# A nanobody against a MarR family regulator, side chain by side chain

Target, a MarR family winged helix-turn-helix transcriptional regulator from Bacillales: MNPFDKYISTLLNQANTKIHTAVKNKIAPYQLAPEQSLILFVLRLEDGLTQKEIGELLGKDKANIARMAANLEEKGFIRREQDPESRRNLKLYLTPTGSKVYEEAYSVFEEYDALISNRLTPEELKQLKILLLKLMDF

Starting binder, a 118-residue nanobody (VHH): QVQLVETGGGLVQAGGSLRLSCATSGFRLSLFVPGWYRQAPGKERELVASISTDDDTVYADSVKGRFTISRDNAKNTISLEMNSLKPDDTAVYYCNIRFVFGYGRSNWGQGTQVTVSS

Backbone model:
């Protein structure tokens, strides 16, 4: 009766939405949206990136990143410094508070990844990763 | 400017070994998920191996136990060690990078030919 339930894209969207909603609800007490948490994750991997660089990595324009960065800075999770080589670029750094919030957000992602992984055998997980990687390279 | 350059391909007899290398430039490799793909004539490009930012690996079943992906973030290099090569491994091999959170552009090298003779 539902003609869309046979489409792979519909199933992928439903699975993603379910995970995203669960994570969003769990990190809300830390005053983070999932997209804002991606900025913290990027900075944990490589501190001192410019807003432009983060926008390129996340596929978002510089204005969008600047708005999210200002919000994170207001909350004390990051600090922004002028790039010594370009006065128009801001470099972003995690604060000690931001690093702590990153660890809490990361723990939530790990918890939800484990819930998904425990539904599948190791073989199924390996095959699912291969299939998802194939779908992302078109 | 982001660039990926594959080297190390060639002709090898079945049972032999090759090591492919991918030199990367114009980005910080530590932020990306590298992979090796291959495309045989008349076939679609297929995943061979991928390595996560924390060095967890994924391999296609057809190469498991024979191929090893690695990366060196300091040298901006991605490698594929290929052992016990079979004629079915004959293909153009491509390195690829993808941002760990999936929003940025996927980048591909020019490819290197591997030919395995019986």
């Amino acid at each position: 009766m539902n003609p869309f339930d046979k489409y792979i894209s519909t199933l992928l969207n439903q699975a993603n939405t379910k995970i995203h909603t669960a994570v969003k609800n769990k990190i809300a007490p830390y005053q983070l949206a999932p997209e804002q948490s991606l900025i913290l994750f990027v900075l944990r991997l490589e501190d001192g990136l410019t807003q432009k660089e983060i926008g390129e990595l996340l596929g978002k324009d510089k204005a969008n990143i600047a708005r999210m960065a200002a919000n994170l800075e207001e909350k004390g999770f990051i600090r922004r410094e002028q790039d010594p080589e370009s006065r128009r670029n801001l470099k972003l750094y995690l604060t000690p508070t931001g690093s702590k919030v990153y660890e809490e957000a990361y723990s939530v992602f790990e918890e939800y990844d484990a819930l998904i992984s425990n539904r599948l055998t190791p073989e199924e997980l390996k095959q699912l990763k291969i299939l998802l990687l194939k779908l992302m390279d078109f | 400017q982001v660039q990926l350059v594959e080297t190390g391909g060639g002709l090898v007899q079945a049972g032999g070994s090759l090591r492919l290398s991918c030199a990367t430039s114009g980005f910080r490799l530590s932020l990306f998920v590298p992979g090796w793909y291959r495309q045989a004539p008349g076939k679609e490009r297929e995943l061979v191996a991928s390595i996560s930012t924390d060095d967890d690996t994924v391999y296609a079943d057809s190469v498991k136990g024979r191929f090893t992906i690695s990366r060196d973030n300091a040298k901006n290099t991605i490698s594929l060690e290929m052992n016990s090569l079979k004629p079915d491994d004959t293909a153009v091999y491509y390195c690829n990078i993808r941002f760990v959170f999936g929003y940025g552009r996927s980048n591909w090298g020019q490819g290197t030919q591997v030919t395995v003779s019986s």

The site had two parts. Target residues L38, F41, V42, L45, L57 and L58 formed a hydrophobic helical patch, bordered by acidic E46, E53 and E56, which met the binder's CDR1 and CDR3 loops. A helix near the target's C-terminus presented K129, I130, L133, M136 and D137 to CDR2, the framework and the base of CDR3. Numbering is sequential along each chain and follows no antibody scheme.

Nothing was measured in a laboratory: every structure and outcome was a computational prediction. Each mutant was built on the current lead, the best design up to that point, and compared with it.

## CDR1 and CDR3 at the hydrophobic patch

The predicted binding outcome for L31F/V100I/Y103N, relative to the starting design, was a gain. In CDR1, F31 kept the leucine's contacts with target L45, E46 and L57 and also reached V42. In CDR3, I100 met target F41 where valine had lacked a steady partner, while position 103 traded a faint contact with target L58 for one with M136. Fuller coverage of the patch may have helped, although no substitution was tested alone. All three were carried forward.

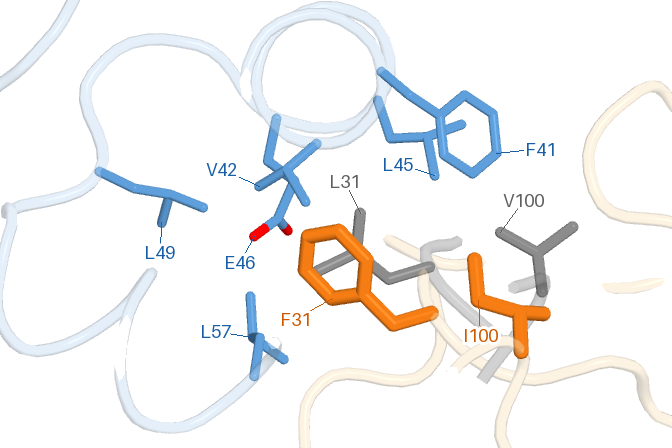
L31F and V100I near target F41, V42, L45, E46 and L57, with old side chains gray, new ones orange and target residues blue. Here and below, any dashes link polar atoms that lie close in one sampled model; the description keeps to bonds found in a majority of the models.

Calculations indicated that F31L/D56E/R98V disfavored complex formation. Back as leucine, residue 31 no longer reached target V42. E56 in the binder's CDR2 grazed target K129, where aspartate had made no steady contact, and residue 98 in CDR3 moved from target L133 to M136. The pose shifted, separating binder I100 from target F41 and breaking a salt bridge between binder E44 and target K134. Any of these losses could have mattered, and the current lead was kept.

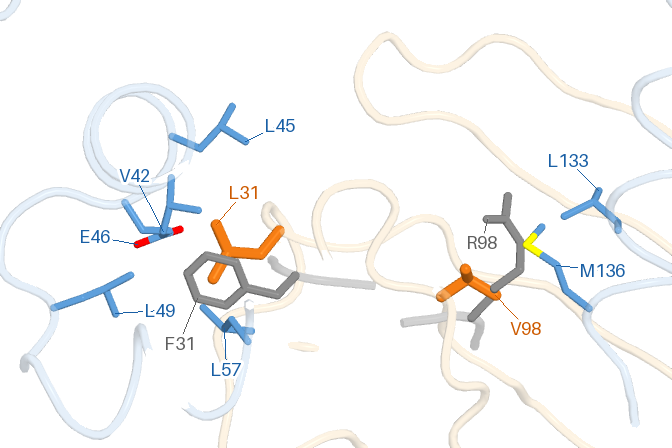
F31L and R98V with target V42, L45, E46, L57, L133 and M136.

Modelled engagement of the target intensified with R105L. The CDR3 arginine had lacked a stable partner, whereas leucine lay against target L57, and the two residues formed a backbone hydrogen bond. In the shifted pose, binder F27 reached target E53 and L57, and binder R28 exchanged a salt bridge with target E53 for a hydrogen bond to the backbone of L45. A nonpolar side chain probably let the loop settle close enough to pair main chains. This mutant became the current lead.

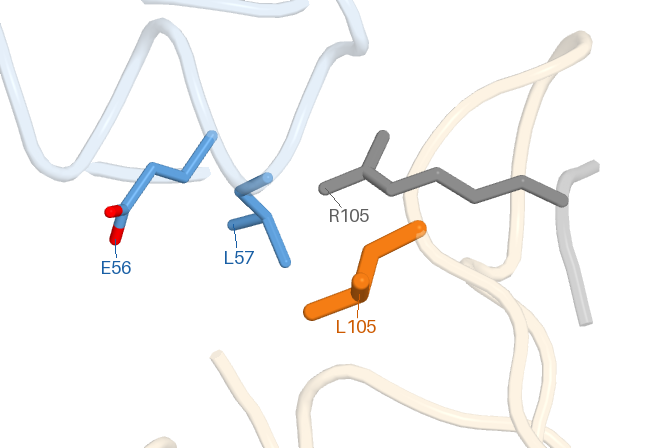
R105L beside target E56 and L57, with the old binder laid onto the new pose.

R28P/F99G was classed as reducing predicted affinity. Proline in CDR1 gave up the arginine's hydrogen bond to target L45 and only brushed E46. In CDR3, F99 had rested against target F41, V42, L57 and L58, and glycine held none of them. The backbone bond from binder L105 also disappeared. Removing a ring from the patch was a plausible cost, though the proline may have contributed. Neither substitution was kept.

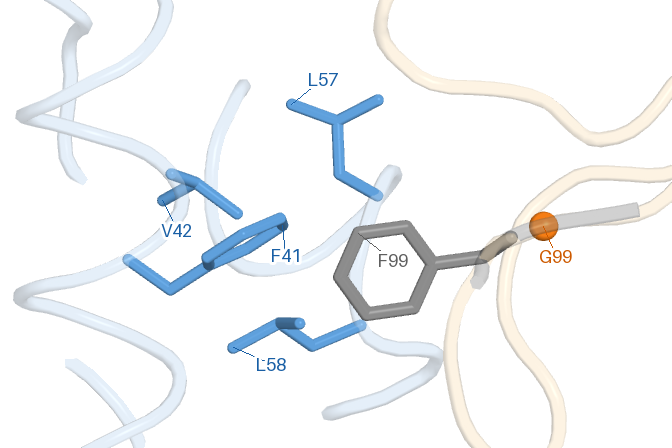
F99G with target F41, V42, L57 and L58.

## From the patch to the C-terminal helix

Set against the current lead, V58I/F101G was predicted to bind more tightly. In CDR2, the longer I58 retained valine's contact with target I130 and added K129, whose side chain offers a hydrocarbon stem beneath its charge. G101 in CDR3 surrendered the ring's contact with target F41 and barely reached L38. Binder F99 also left F41, while binder R98 gained target M136. Better contact with the C-terminal helix may have outweighed the losses, or glycine may have relaxed the loop; the contacts did not settle which. Both substitutions were carried forward.

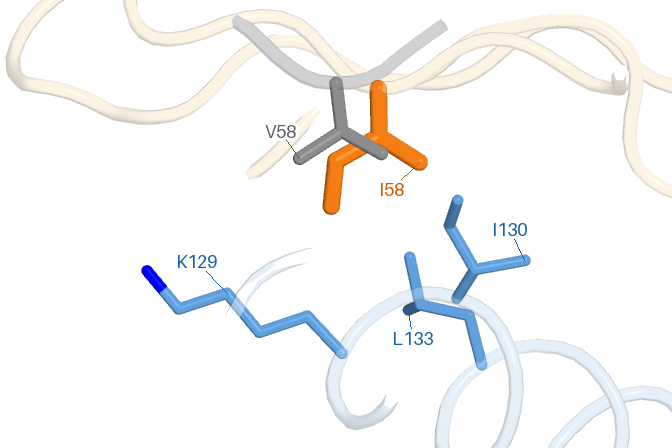
V58I beside target K129, I130 and L133.

The computed interface of F31M/P34G/R98K/S106N was better than that of the current lead. K98 stayed against target M136, as arginine had, and added a salt bridge to D137, which also gained a hydrogen bond from binder Y37. Residue 106 in CDR3 newly skimmed the same target pair. In CDR1, M31 held target L45, E46 and L57 but released V42, and residue 34 had no steady contact before or after. Binder F99 gained target F41 and L45. The polar pairing around D137 and the better-seated ring were both plausible contributors, and all four substitutions entered the current lead.

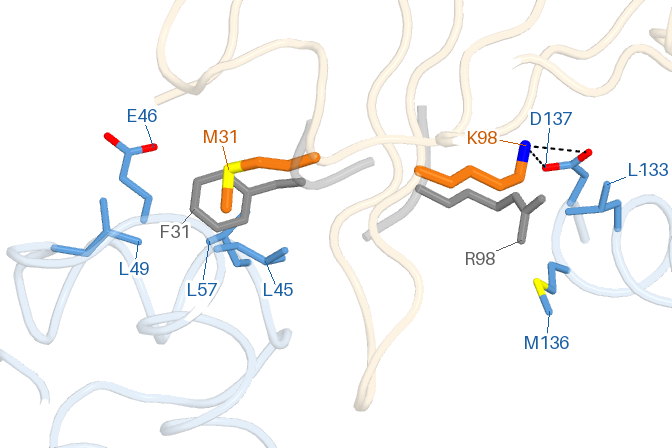
F31M and R98K with target L45, E46, L57, M136 and D137.

## CDR3 side chains and backbone

For F99I, the expected binding outcome was a large loss. Phenylalanine had spanned target F41, V42, L45, L57 and L58; with isoleucine, the binder could not be placed reliably, leaving no new contacts to interpret. This single substitution suggested that hydrophobicity alone was insufficient and that the ring's size and flat shape mattered. F99 stayed.

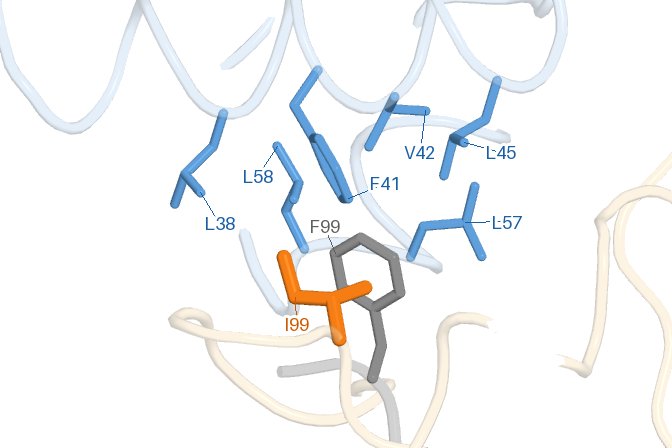
F99I with target F41, V42, L45, L57 and L58.

I58V/L105E strongly disfavored complex formation in the calculations. Binder V58 kept target I130 but lost K129. E105 lost the leucine's contacts with target E56 and L57, including the backbone bond. Binder R28 also lost its salt bridge to target E46, and binder N103 its backbone bond to target G59. Glutamate probably fitted poorly beside a leucine and another acid, although its effect could not be separated from the shortening at 58. The mutant was set aside.

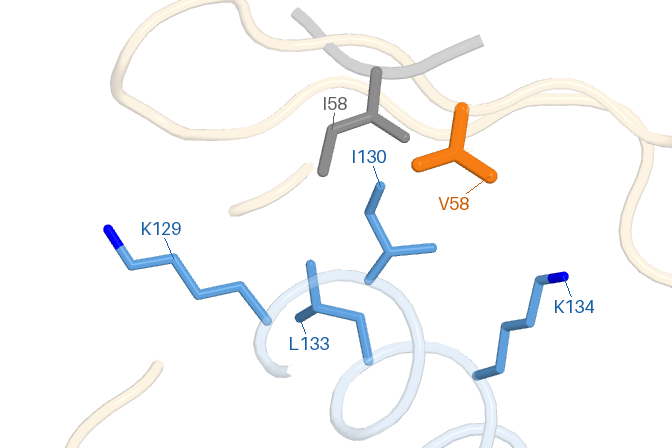
I58V near target K129, I130, L133 and K134.

Predicted engagement waned sharply with G102V. This CDR3 glycine had only grazed target L38 and L58, and valine made fuller contact with both. However, neighboring binder N103 lost its backbone hydrogen bonds to target L58 and G59. Glycine permits tight turns that other residues resist, so the added contact may have come at the expense of loop shape. G102 was retained.

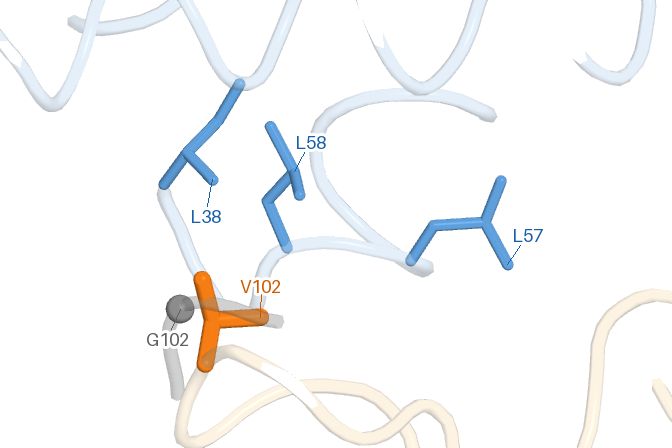
G102V beside target L38, L57 and L58.

The modelled interface of F27G/I58N/N103Y/L105R was far worse than that of the current lead. Removing the CDR1 ring at 27 ended its contacts with target L49, E53 and L57, and N58 kept target I130 without K129. Y103 leaned on target K60 in place of the backbone bonds to L58 and G59, while R105 let go of target E56 and L57. With so much lost together, no single cause could be assigned, though the result agreed with the earlier preference for leucine over arginine at 105. The current lead stood.

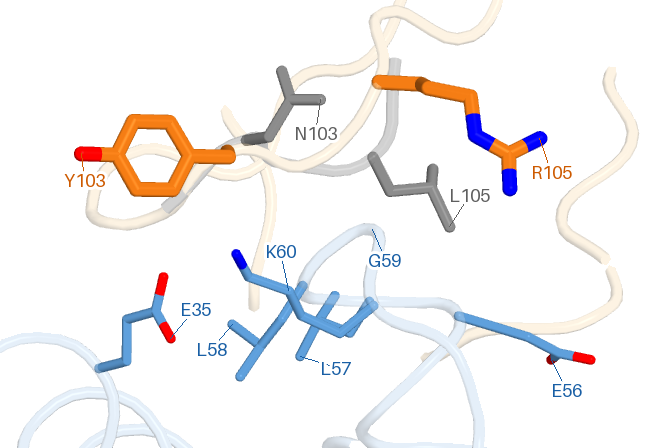
N103Y and L105R with target E56, L57, L58, G59 and K60.

F99W/N103D/L105D was classed as greatly reducing predicted affinity. Tryptophan preserved most of phenylalanine's contacts but missed target L45. D103 kept the backbone bond to target L58 and lost G59. D105 lost the leucine's hold on target E56 and L57, although binder G104 picked up a backbone bond to L57. New carboxylates near a hydrophobic surface with an acidic border were probably costly, so tryptophan itself could not be judged. None was adopted.

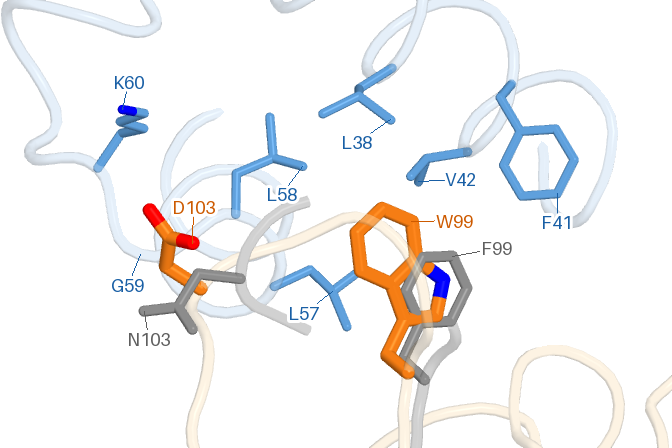
F99W and N103D with target F41, V42, L57, L58 and G59.

Compared with the current lead, F99E was predicted to bind far more weakly. The ring's contacts across the patch gave way to a complex with no dependable arrangement. Burying a charge among nonpolar side chains means stripping away its water without supplying a partner, which likely compounded the loss of the ring. Phenylalanine was kept.

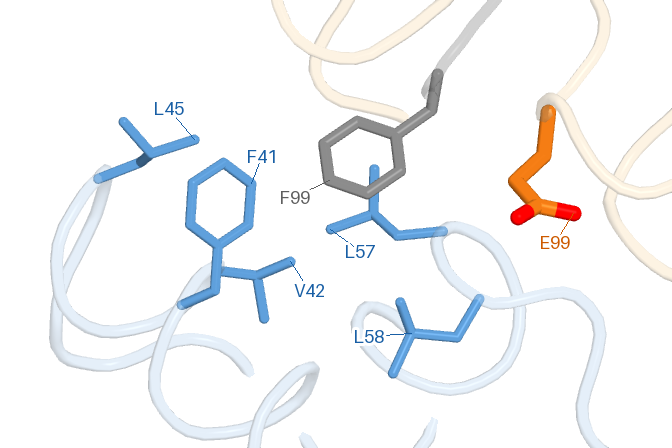
F99E among target F41, V42, L45, L57 and L58.

## The borders of the patch

The computed binding outcome for F27I/R28N/G104F was a large loss. In CDR1, I27 failed to hold the ring's target partners L49, E53 and L57. The shorter, neutral N28 lost both the salt bridge to target E46 and the bond to L45. In CDR3, G104 had lightly touched target L57 and L58, whereas F104 met M136, and binder N103 lost its backbone bond to target L58. A looser CDR1 and a distorted CDR3 may both have contributed, and the current lead was unchanged.

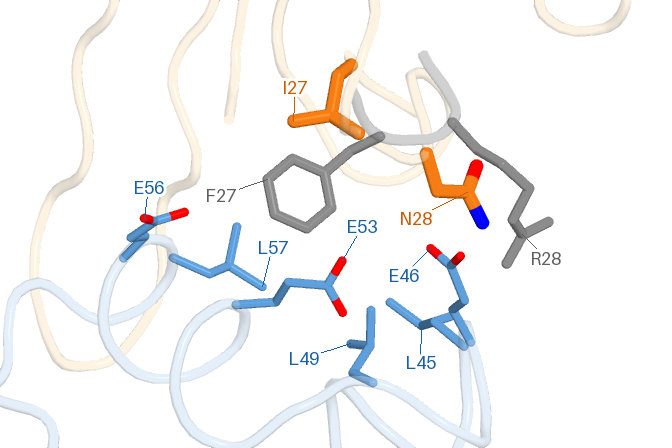
F27I and R28N near target L45, E46, L49, E53 and L57.

Calculations indicated that F99V/N106H heavily disfavored complex formation. Of the ring's target partners, the small valine retained only F41 and L58. Residue 106 left the vicinity of target M136 and D137 to hydrogen-bond with the backbone of G59 and K60. The pose shifted, bringing the binder's N-terminus onto target E53 and L57 and separating binder R28 from target E46. The new contacts apparently could not replace the old arrangement, and the mutant was dropped.

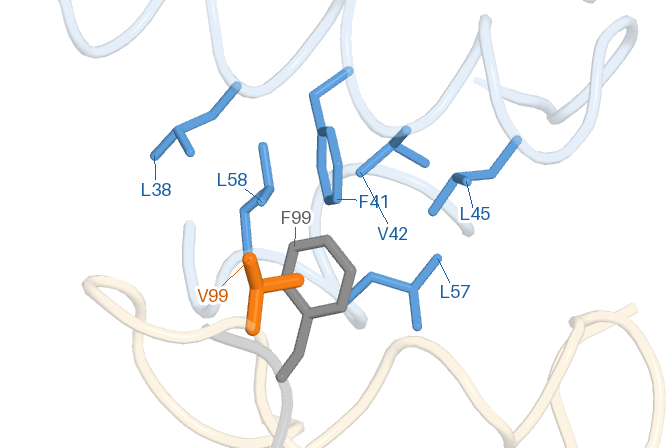
F99V with target F41, V42, L45, L57 and L58.

With G102W, modelled engagement fell steeply. Where glycine had skimmed target L38 and L58, tryptophan pressed against L38 alone. Binder N103 lost its backbone bond to target L58, binder L105 left target E56, and binder K64 approached the like-charged target K126. As with valine, a side chain here seemed to disturb the adjoining backbone pairing. The substitution was not kept.

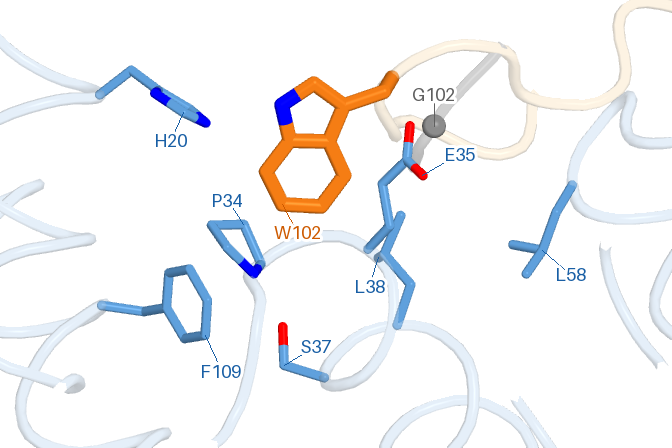
G102W with target H20, P34, E35, S37, L38, L58 and F109.

## The interface as a whole

The best design overall arose from the F31M/P34G/R98K/S106N mutant. Relative to the start it carried L31M/P34G/V58I/R98K/V100I/F101G/Y103N/R105L/S106N, and it was predicted to bind far better, with a confidently modelled interface.

Final sequence: QVQLVETGGGLVQAGGSLRLSCATSGFRLSMFVGGWYRQAPGKERELVASISTDDDTIYADSVKGRFTISRDNAKNTISLEMNSLKPDDTAVYYCNIKFIGGNGLNNWGQGTQVTVSS

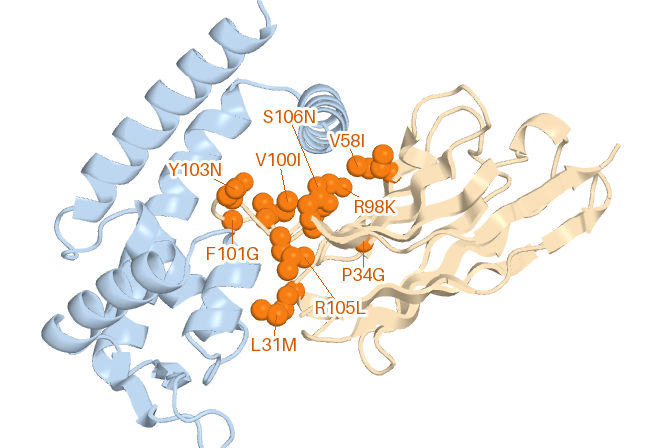
The final complex, with the target pale blue, the binder pale orange and side chains that differ from the start shown as orange spheres.

The predictions favored phenylalanine at binder position 99 to span the hydrophobic patch, glycine at 102, and leucine at 105 against target L57. Single substitutions supported each of these choices. They went together with a CDR3 backbone that paired with target L57 through G59 by way of binder N103 and L105.

On the less direct evidence of combined substitutions, the predictions also favored an aromatic ring at 27, arginine at 28 beside target E46, and a nonpolar residue such as methionine at 31. Along the target's C-terminal helix they favored isoleucine at binder position 58 and lysine at 98, which joined framework Y37 and W108 around target D137. They argued against small, branched or charged replacements at 99, charge of either sign at 105, and added bulk at 102, even where that bulk made new contact.